Interviewer: The target is an RNA-binding protein from Leptotrichiaceae, and the sequence here may be just one domain of it.
Target sequence: MSKYLKTVSFWIDELIQDKDKYEIKEETQGKNLNIYVDVQKSCMGKIIGRNGNIITAIRNQINTISKKDKMNVKIIVKDI
Starting nanobody: EVQLVESGGGLVQAGGSLRLSCVASGIDFYRTYPAWYRQPPGNERDWVATIYDSDTDYADSVKGRFTVSRDNAKNTLYLQMNSLEPEDTATYYCWDAFEDIWGQGTLVTVSS

Here is the predicted structure of the unmutated complex.
């Protein structure tokens, strides 16, 4: 489990508080790491935020870390 | 490759109407979390409207004047803008929260 996956998982755990309503996985290829966040439709607003502010904050935190590590980290969201 | 392309911007007199379009490729827009943002000249990008599933939400400054909608068959997001005011002058952007992808923007200028 990468530090990026741990960080994203911490955010999603605090926002949803029901592990049955989301799944998170990572895929790595070289310097590219994708984090897939699959969330039940009813919880999507909690992850995104009214004006996108919550998902943007998560992405900004990850980007700060990934730039220091010279990694390309992408967070992709979808409903389940 | 996911791509968003806005169109429909232009010059309009105050009180007029415009409809913006955002055509998506590489994703199924009906399964995404799309939004409209706008950036007034020399200012920050501001949220305008969001549609997810059948739910819509709007910034207070545009409520009752703007309507967000989509056509799943055309993979297109729309923003109907009525009763336009000079302060609505901005570059309007389509955004998808799932992929974090922005369009190139379309300029709307509202003259007094």
């Amino acid at each position: 489990m990468s530090k990026y996956l741990k960080t994203v998982s911490f955010w999603i755990d605090e926002l949803i508080q029901d592990k049955d309503k989301y799944e998170i996985k990572e895929e790595t290829q070289g310097k590219n790491l994708n984090i897939y966040v699959d969330v039940q439709k009813s919880c999507m607003g909690k992850i995104i935020g009214r004006n996108g502010n919550i998902i943007t904050a998560i992405r900004n935190q990850i980007n700060t870390i990934s730039k220091k590590d010279k990694m390309n980290v992408k967070i992709i969201v979808k409903d389940i | 490759e996911v791509q968003l392309v806005e169109s429909g911007g232009g010059l309009v007199q105050a009180g007029g109407s415009l409809r913006l379009s955002c055509v998506a490729s590489g994703i199924d827009f009906y399964r995404t979390y799309p939004a409209w943002y706008r950036q007034p000249p020399g200012n920050e990008r501001d949220w305008v409207a969001t549609i997810y599933d059948s739910d819509t939400d709007y910034a207070d400054s545009v409520k009752g004047r703007f309507t967000v909608s989509r056509d799943n068959a055309k993979n297109t997001l729309y923003l109907q803008m009525n009763s336009l005011e000079p302060e609505d002058t901005a570059t309007y952007y389509c955004w998808d929260a799932f992929e974090d992808i922005w369009g190139q923007g379309t300029l709307v200028t509202v003259s007094s």
Every structure and every verdict on binding below comes from computation, not from an experiment. The first variant is Y33W + S54D, with one replacement in CDR1 and one in CDR2. How does it fare?

Designer: It ranks worse than the starting design, by the model. Tyr33 of the nanobody lies against the target's Met44 and Ile48. Trp33 keeps both and adds Gly45, so the larger ring finds a place. Residue 54 has no steady contact with the target as Ser or as Asp. The losses are at neighbours: Tyr52 gives up Met44 and its hydrogen bond to Asp79, and Asp57 no longer lies against Arg50. Phe98 gains Ile48. The contacts don't show which replacement is responsible, and the starting design remains the current lead.

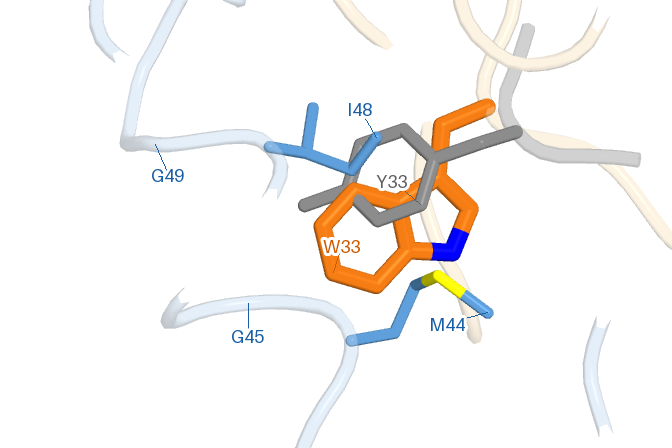
Close-up of Y33W, with the old side chain in gray, the new one in orange and the target's Met44, Gly45, Ile48 and Gly49 in blue. Dashes in these pictures mark polar contacts in a single prediction; the text follows the consensus of the predictions, so the two can differ.

Interviewer: Next is F98Y + D100G, both in CDR3. What happens?

Designer: Predicted binding is far weaker, and the model can't place this variant reliably. In the current lead, Phe98 sits against the target's Met44, Val77 and Lys78, while its backbone hydrogen-bonds to Arg59 and to the backbone of Val77. Asp100 forms a salt bridge with Arg59. Glycine has no side chain to offer that arginine, which probably hurts, but F98Y changes at the same time and the two effects can't be separated. The lead stays.

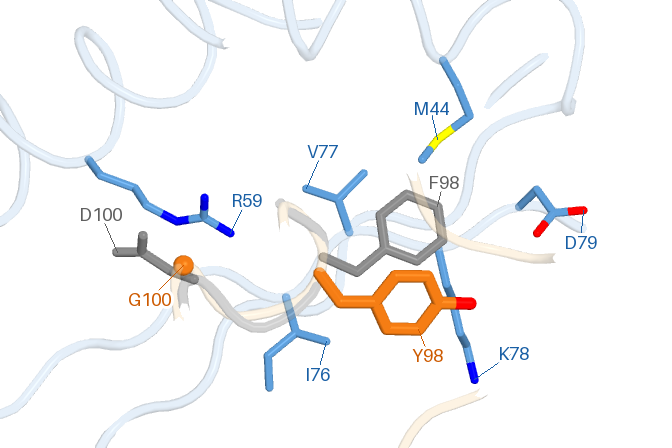
Close-up of F98Y and D100G, with the target's Met44, Arg59, Ile76, Val77, Lys78 and Asp79.

Interviewer: And A97Q + D100Q, again in CDR3?

Designer: This one is much less likely to bind, by the model, and again there is no trustworthy pose. Ala97 is a small residue resting on the target's Ile48, with its backbone hydrogen-bonded to Arg59. Glutamine is bulkier and polar there. At position 100, glutamine is neutral, so it can't form the salt bridge Asp100 makes with Arg59. Either change could plausibly do harm, and the pair doesn't say which does. Neither is kept.

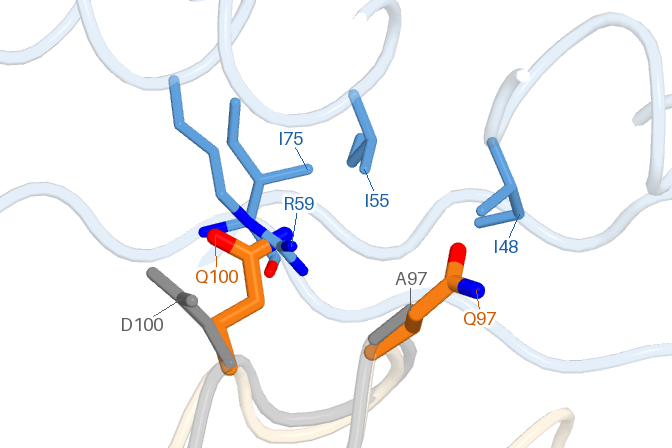
Close-up of A97Q and D100Q, laid onto the earlier design's pose, with the target's Ile48, Ile55, Arg59 and Ile75.

Interviewer: Now a single replacement in CDR1, R31L. What does the model say?

Designer: Predicted affinity is far lower. Arg31 forms a salt bridge with the target's Asp79. Leucine carries no charge, and the likely reason for the drop is that Asp79 loses its positive partner. The model finds no dependable pose for the variant, so there are no new contacts to compare. Arg31 stays in the lead.

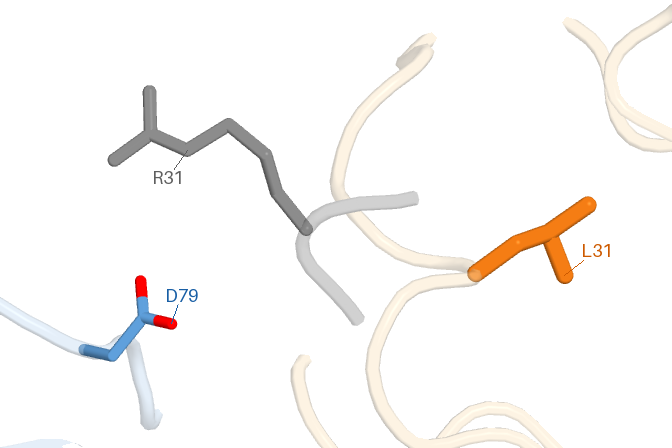
Close-up of R31L, laid onto the earlier design's pose, with the target's Asp79.

Interviewer: D100E comes alone too, and it keeps the negative charge. Does it hold up?

Designer: It ranks far worse, with no reliable placement. Asp100 both touches the target's Arg59 and forms a salt bridge with it. Glutamate has the same charge on a side chain one carbon longer, so the extra length is the probable problem. Since nothing else changes, this variant does isolate position 100: a negative charge alone isn't enough there, by the model. The lead keeps Asp100.

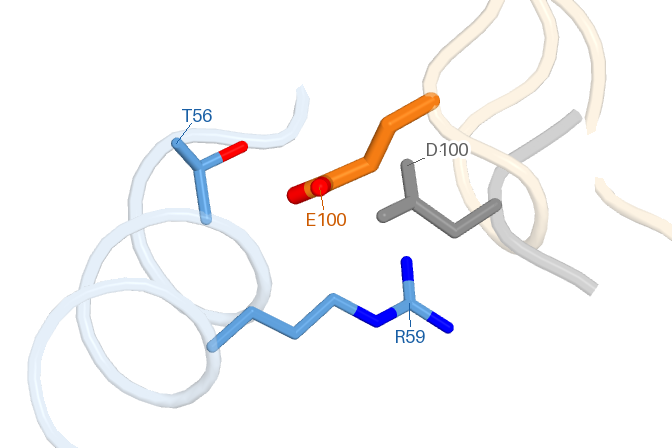
Close-up of D100E, with the target's Thr56 and Arg59.

Interviewer: What about Y52W + A97G, one in CDR2 and the other in CDR3?

Designer: By the model, binding is much less likely, and the pose is again uncertain. Tyr52 lies on the target's Lys41 and Met44 and hydrogen-bonds to Asp79. Tryptophan is aromatic too, but it is larger and lacks tyrosine's hydroxyl. Glycine at 97 removes the methyl group that rests on Ile48. Both are plausible costs, with no way to divide them. The lead is unchanged.

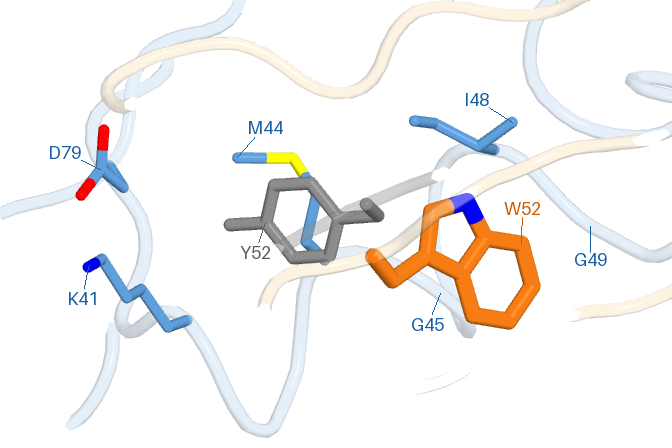
Close-up of Y52W, with the target's Lys41, Met44, Gly45, Ile48, Gly49 and Asp79.

Interviewer: Then Y33A + D57L, in CDR1 and CDR2?

Designer: Predicted binding is far weaker, though this time there is a pose to read. Ala33 has lost Met44 and only grazes Ile48, as expected of such a small side chain. Leu57 still lies against the target's Arg50, but without the salt bridge that Asp57 makes. Around it, Trp47 loses its contact with Arg50, and so does the backbone hydrogen bond from Tyr58. The damage covers both sites, so neither replacement can be singled out, and neither is carried forward.

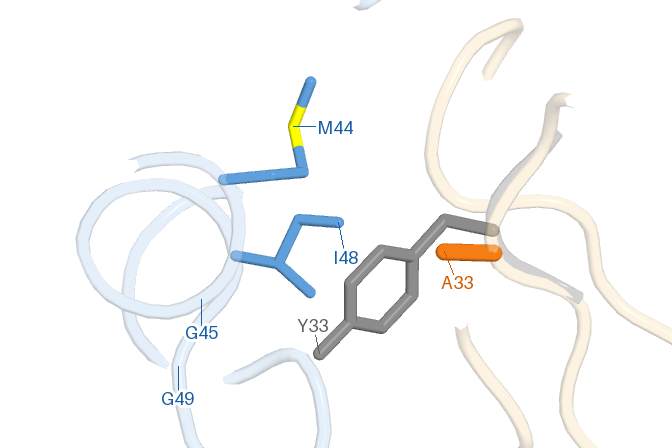
Close-up of Y33A, with the target's Met44, Gly45, Ile48 and Gly49.

Interviewer: Y30H is another single replacement in CDR1. What does it do?

Designer: It ranks better, by the model, and becomes the current lead. Residue 30 has no steady contact with the target either as Tyr or as His, so the contacts don't explain the gain. From here on, every variant carries His30.

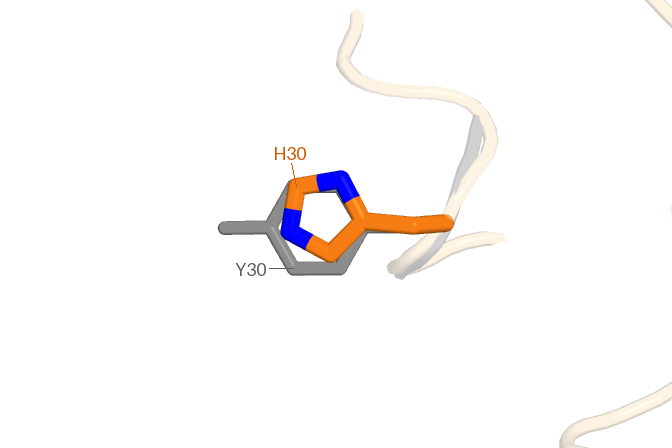
Close-up of Y30H, where no target residue is close enough to be drawn.

Interviewer: On that background, D53S in CDR2?

Designer: Predicted affinity falls a long way. In this lead, Asp53 makes only slight contact with the target's Lys41, and Ser53 does the same, so the contact list hardly changes. What does change is charge: serine removes a negative group beside a lysine, which may be the reason. As a lone replacement, it puts the loss on position 53. Asp53 stays.

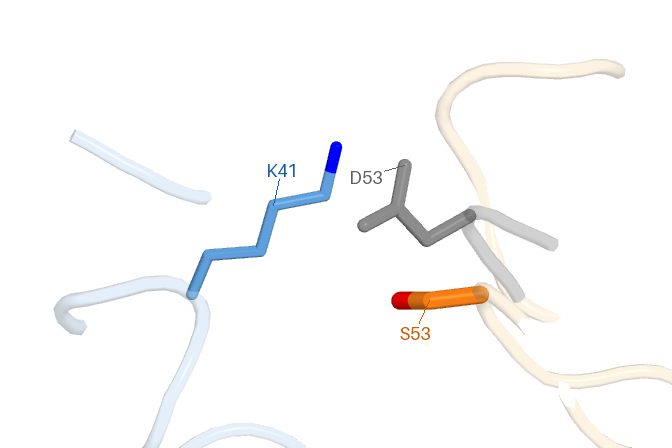
Close-up of D53S, with the target's Lys41.

Interviewer: Now Y52N + E99W, in CDR2 and CDR3?

Designer: The variant ranks far worse. Asn52 has no steady contact with the target, whereas Tyr52 reaches Met44 and hydrogen-bonds to Asp79. Asparagine is probably too small to replace that aromatic ring. Trp99 settles against Ile76, where Glu99 had only brushed Ile76 and Arg59. That added contact doesn't rescue the pair in the model, and His30 remains the lead's only change from the start.

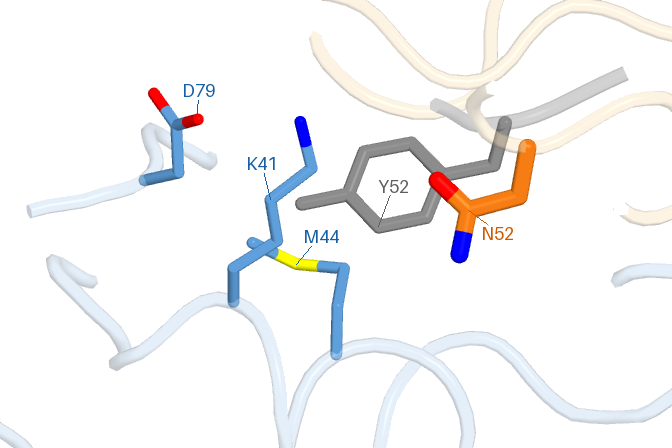
Close-up of Y52N, with the target's Lys41, Met44 and Asp79.

Interviewer: A triple is next: Y52H + D53Y in CDR2, plus F98R in CDR3. How does it compare?

Designer: It is much less likely to bind, by the model. His52 keeps Met44 but loses the hydrogen bond to Asp79. Tyr53 does make new contacts, lying against Lys41 and Asp79 and hydrogen-bonding to the latter. Arg98 keeps its backbone hydrogen bonds and its contacts with Val77 and Lys78, but loses Met44. Asp100 also loses its salt bridge with Arg59. One possible cost is Arg98's positive charge beside the target's Lys78, although three replacements together leave that unproven. None is kept.

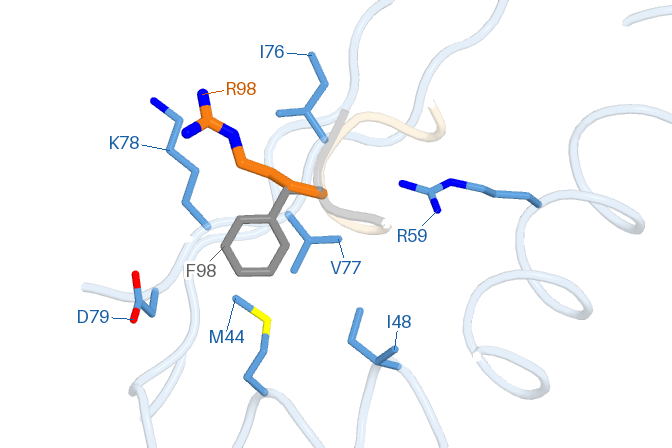
Close-up of F98R, with the target's Met44, Ile48, Arg59, Ile76, Val77, Lys78 and Asp79.

Interviewer: Another triple, all in CDR1: D28E + R31K + Y33W. Where does it land?

Designer: It ranks better than the current lead and replaces it, so all three changes carry forward with His30. Residue 28 has no steady contact before or after. Lys31 keeps the positive charge but touches Asp79 only lightly, where Arg31 forms a salt bridge. Trp33 holds Met44 and Ile48 and adds Gly45. The broader aromatic contact may help, but the predictions don't show which of the three brings the gain.

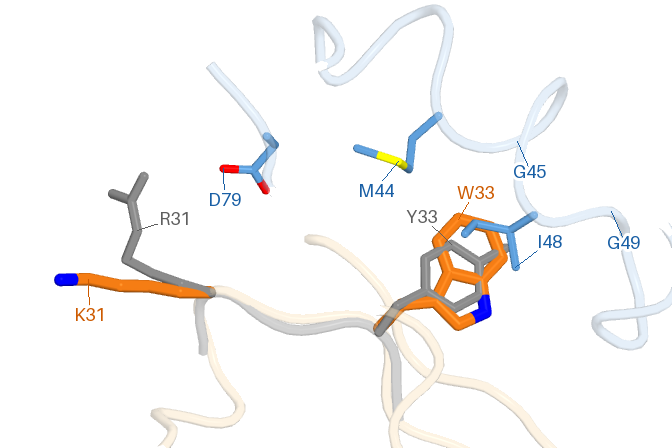
Close-up of Y33W and R31K, with the target's Met44, Gly45, Ile48, Gly49 and Asp79.

Interviewer: Against that lead, D57N + A97E + D100K, across CDR2 and CDR3?

Designer: Predicted binding is far weaker, with no dependable pose. Asp57 and Asp100 form salt bridges with the target's Arg50 and Arg59. Asn57 is neutral, and Lys100 would set a positive charge near an arginine, a likely source of repulsion. Glu97 is larger and charged where Ala97 rests on Ile48. The shares of blame can't be sorted out, and the lead stays as it is.

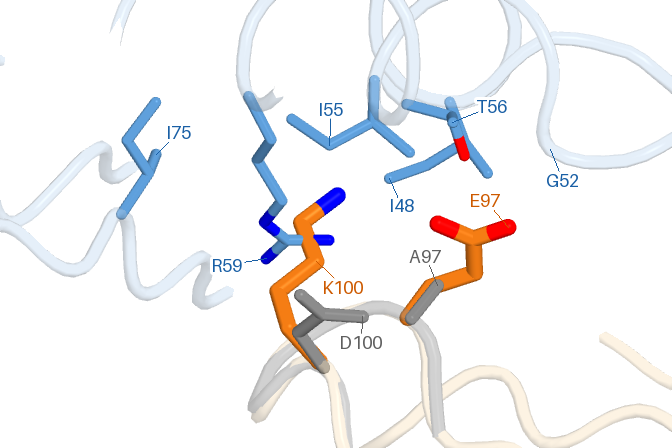
Close-up of A97E and D100K, laid onto the earlier design's pose, with the target's Ile48, Gly52, Ile55, Thr56, Arg59 and Ile75.

Interviewer: P34V + D55S, in CDR1 and CDR2?

Designer: This variant is more likely to bind, by the model, and both replacements join the lead. Neither position has a steady contact with the target before or after. The one listed change is a loss: Asp100 still lies against Arg59 but no longer forms the salt bridge. The contacts therefore don't account for the improvement.

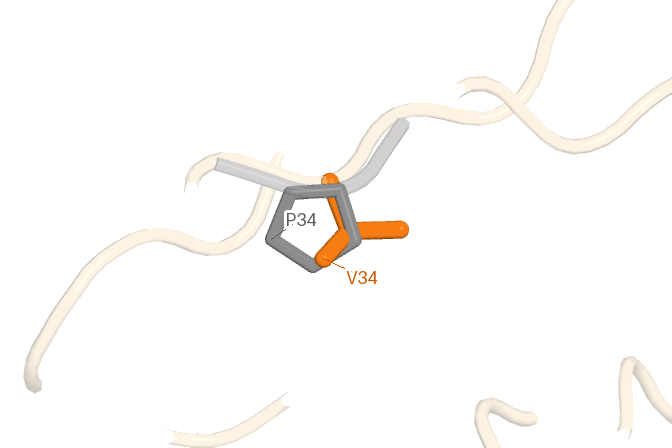
Close-up of P34V, where no target residue is close enough to be drawn.

Interviewer: Y52Q + D53S puts two replacements side by side in CDR2. The result?

Designer: It ranks far worse. In this lead Asp53 forms a full salt bridge with the target's Lys41, and Ser53 has no steady contact at all. Gln52 only skims Met44 and loses the hydrogen bond to Asp79. Trp33 also lets go of Met44 and Gly45, while Asp100 regains its salt bridge with Arg59. Losing the charge at 53 probably contributes, as D53S is also costly alone, but the share due to Gln52 is unknown. Both originals stay.

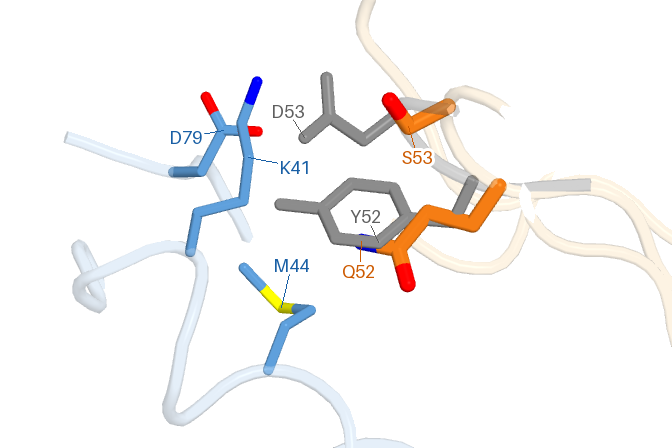
Close-up of Y52Q and D53S, with the target's Lys41, Met44 and Asp79.

Interviewer: Y58R, alone in CDR2?

Designer: Predicted affinity is about the same, so the lead doesn't change and Tyr58 remains. The contact here is a hydrogen bond from the nanobody's backbone to the target's Arg50, and it survives the replacement. That probably explains why the side chain matters little.

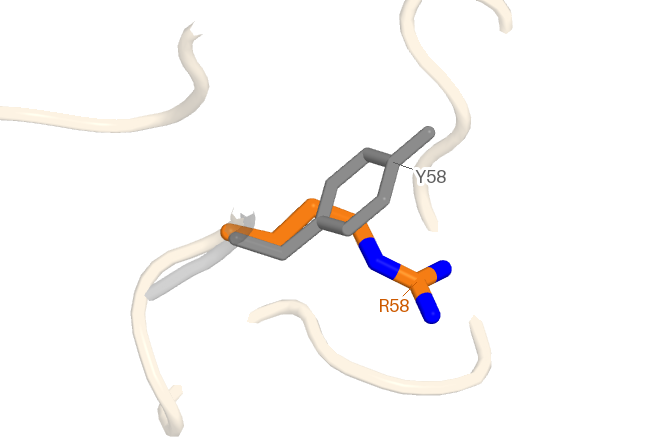
Close-up of Y58R, where no target residue is close enough to be drawn.

Interviewer: And F98L + E99D + D100S, a run of three in CDR3?

Designer: The model rates it much less likely to bind and gives no reliable pose. Leu98 is greasy but not aromatic, Asp99 is a shorter acid at a spot with little contact, and Ser100 has no charge to offer Arg59. Losing the ring and the charge are both plausible causes, still entangled. The lead is untouched.

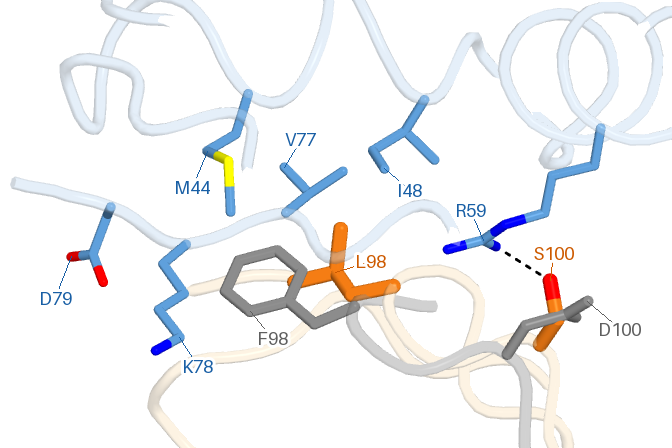
Close-up of F98L and D100S, with the target's Met44, Ile48, Arg59, Val77, Lys78 and Asp79.

Interviewer: Which design comes out on top overall?

Designer: The lead from P34V + D55S. Relative to the start it carries D28E, Y30H, R31K, Y33W, P34V and D55S, and it ranks far better than the start, by the model.
Final nanobody: EVQLVESGGGLVQAGGSLRLSCVASGIEFHKTWVAWYRQPPGNERDWVATIYDSSTDYADSVKGRFTVSRDNAKNTLYLQMNSLEPEDTATYYCWDAFEDIWGQGTLVTVSS

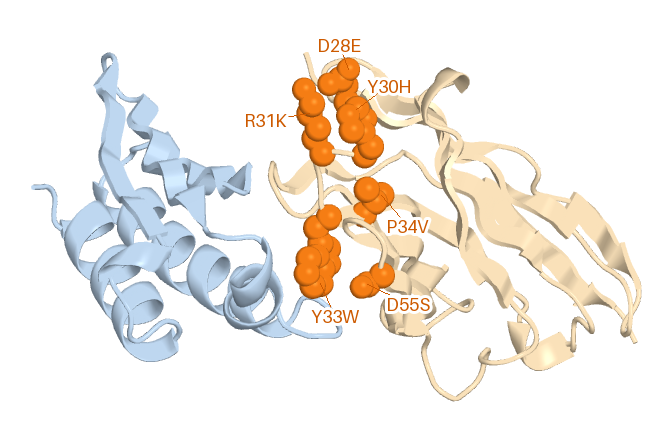
The whole final complex, with the target in pale blue, the binder in pale orange and the side chains that differ from the start as orange spheres.

Interviewer: So what does this target want from a binder?

Designer: The predictions favor an aromatic, greasy centre ringed by well-placed charges. For the centre, they favor Phe98 against Met44, Val77 and Lys78; Tyr, Arg and Leu all appear there in far weaker variants, though never alone. Beside it, Ala97 suits Ile48, and Gln, Gly and Glu fare badly, again always in company. At 33 a large aromatic looks best: Trp is in the final design, although it also appears in a variant that ranks worse. Tyr52 combines a ring for Met44 with a hydrogen bond to Asp79, and no combination replacing it holds up.

Among the charges, the evidence is firmest at Asp53, facing Lys41, and Asp100, facing Arg59, because D53S and D100E each fail alone in the model. Asp100 seems to need its exact size more than a constant salt bridge, since the final design lacks that bridge. Asp57 facing Arg50 looks worth keeping, though it is only tested in combinations. Position 31 favors a positive charge near Asp79: Leu alone is costly, while Lys is accepted within a better variant.

What to avoid, then, is neutralizing those acids, placing positive charge near Arg59 or Lys78, or shrinking the aromatics. Tyr58 is more forgiving, because its backbone makes the contact. Tyr37, Trp47 and Trp95 also touch the target but are never varied, so their importance is untested. Positions away from the contacts deserve attention too: Y30H helps by itself in the predictions, for reasons the contacts don't reveal.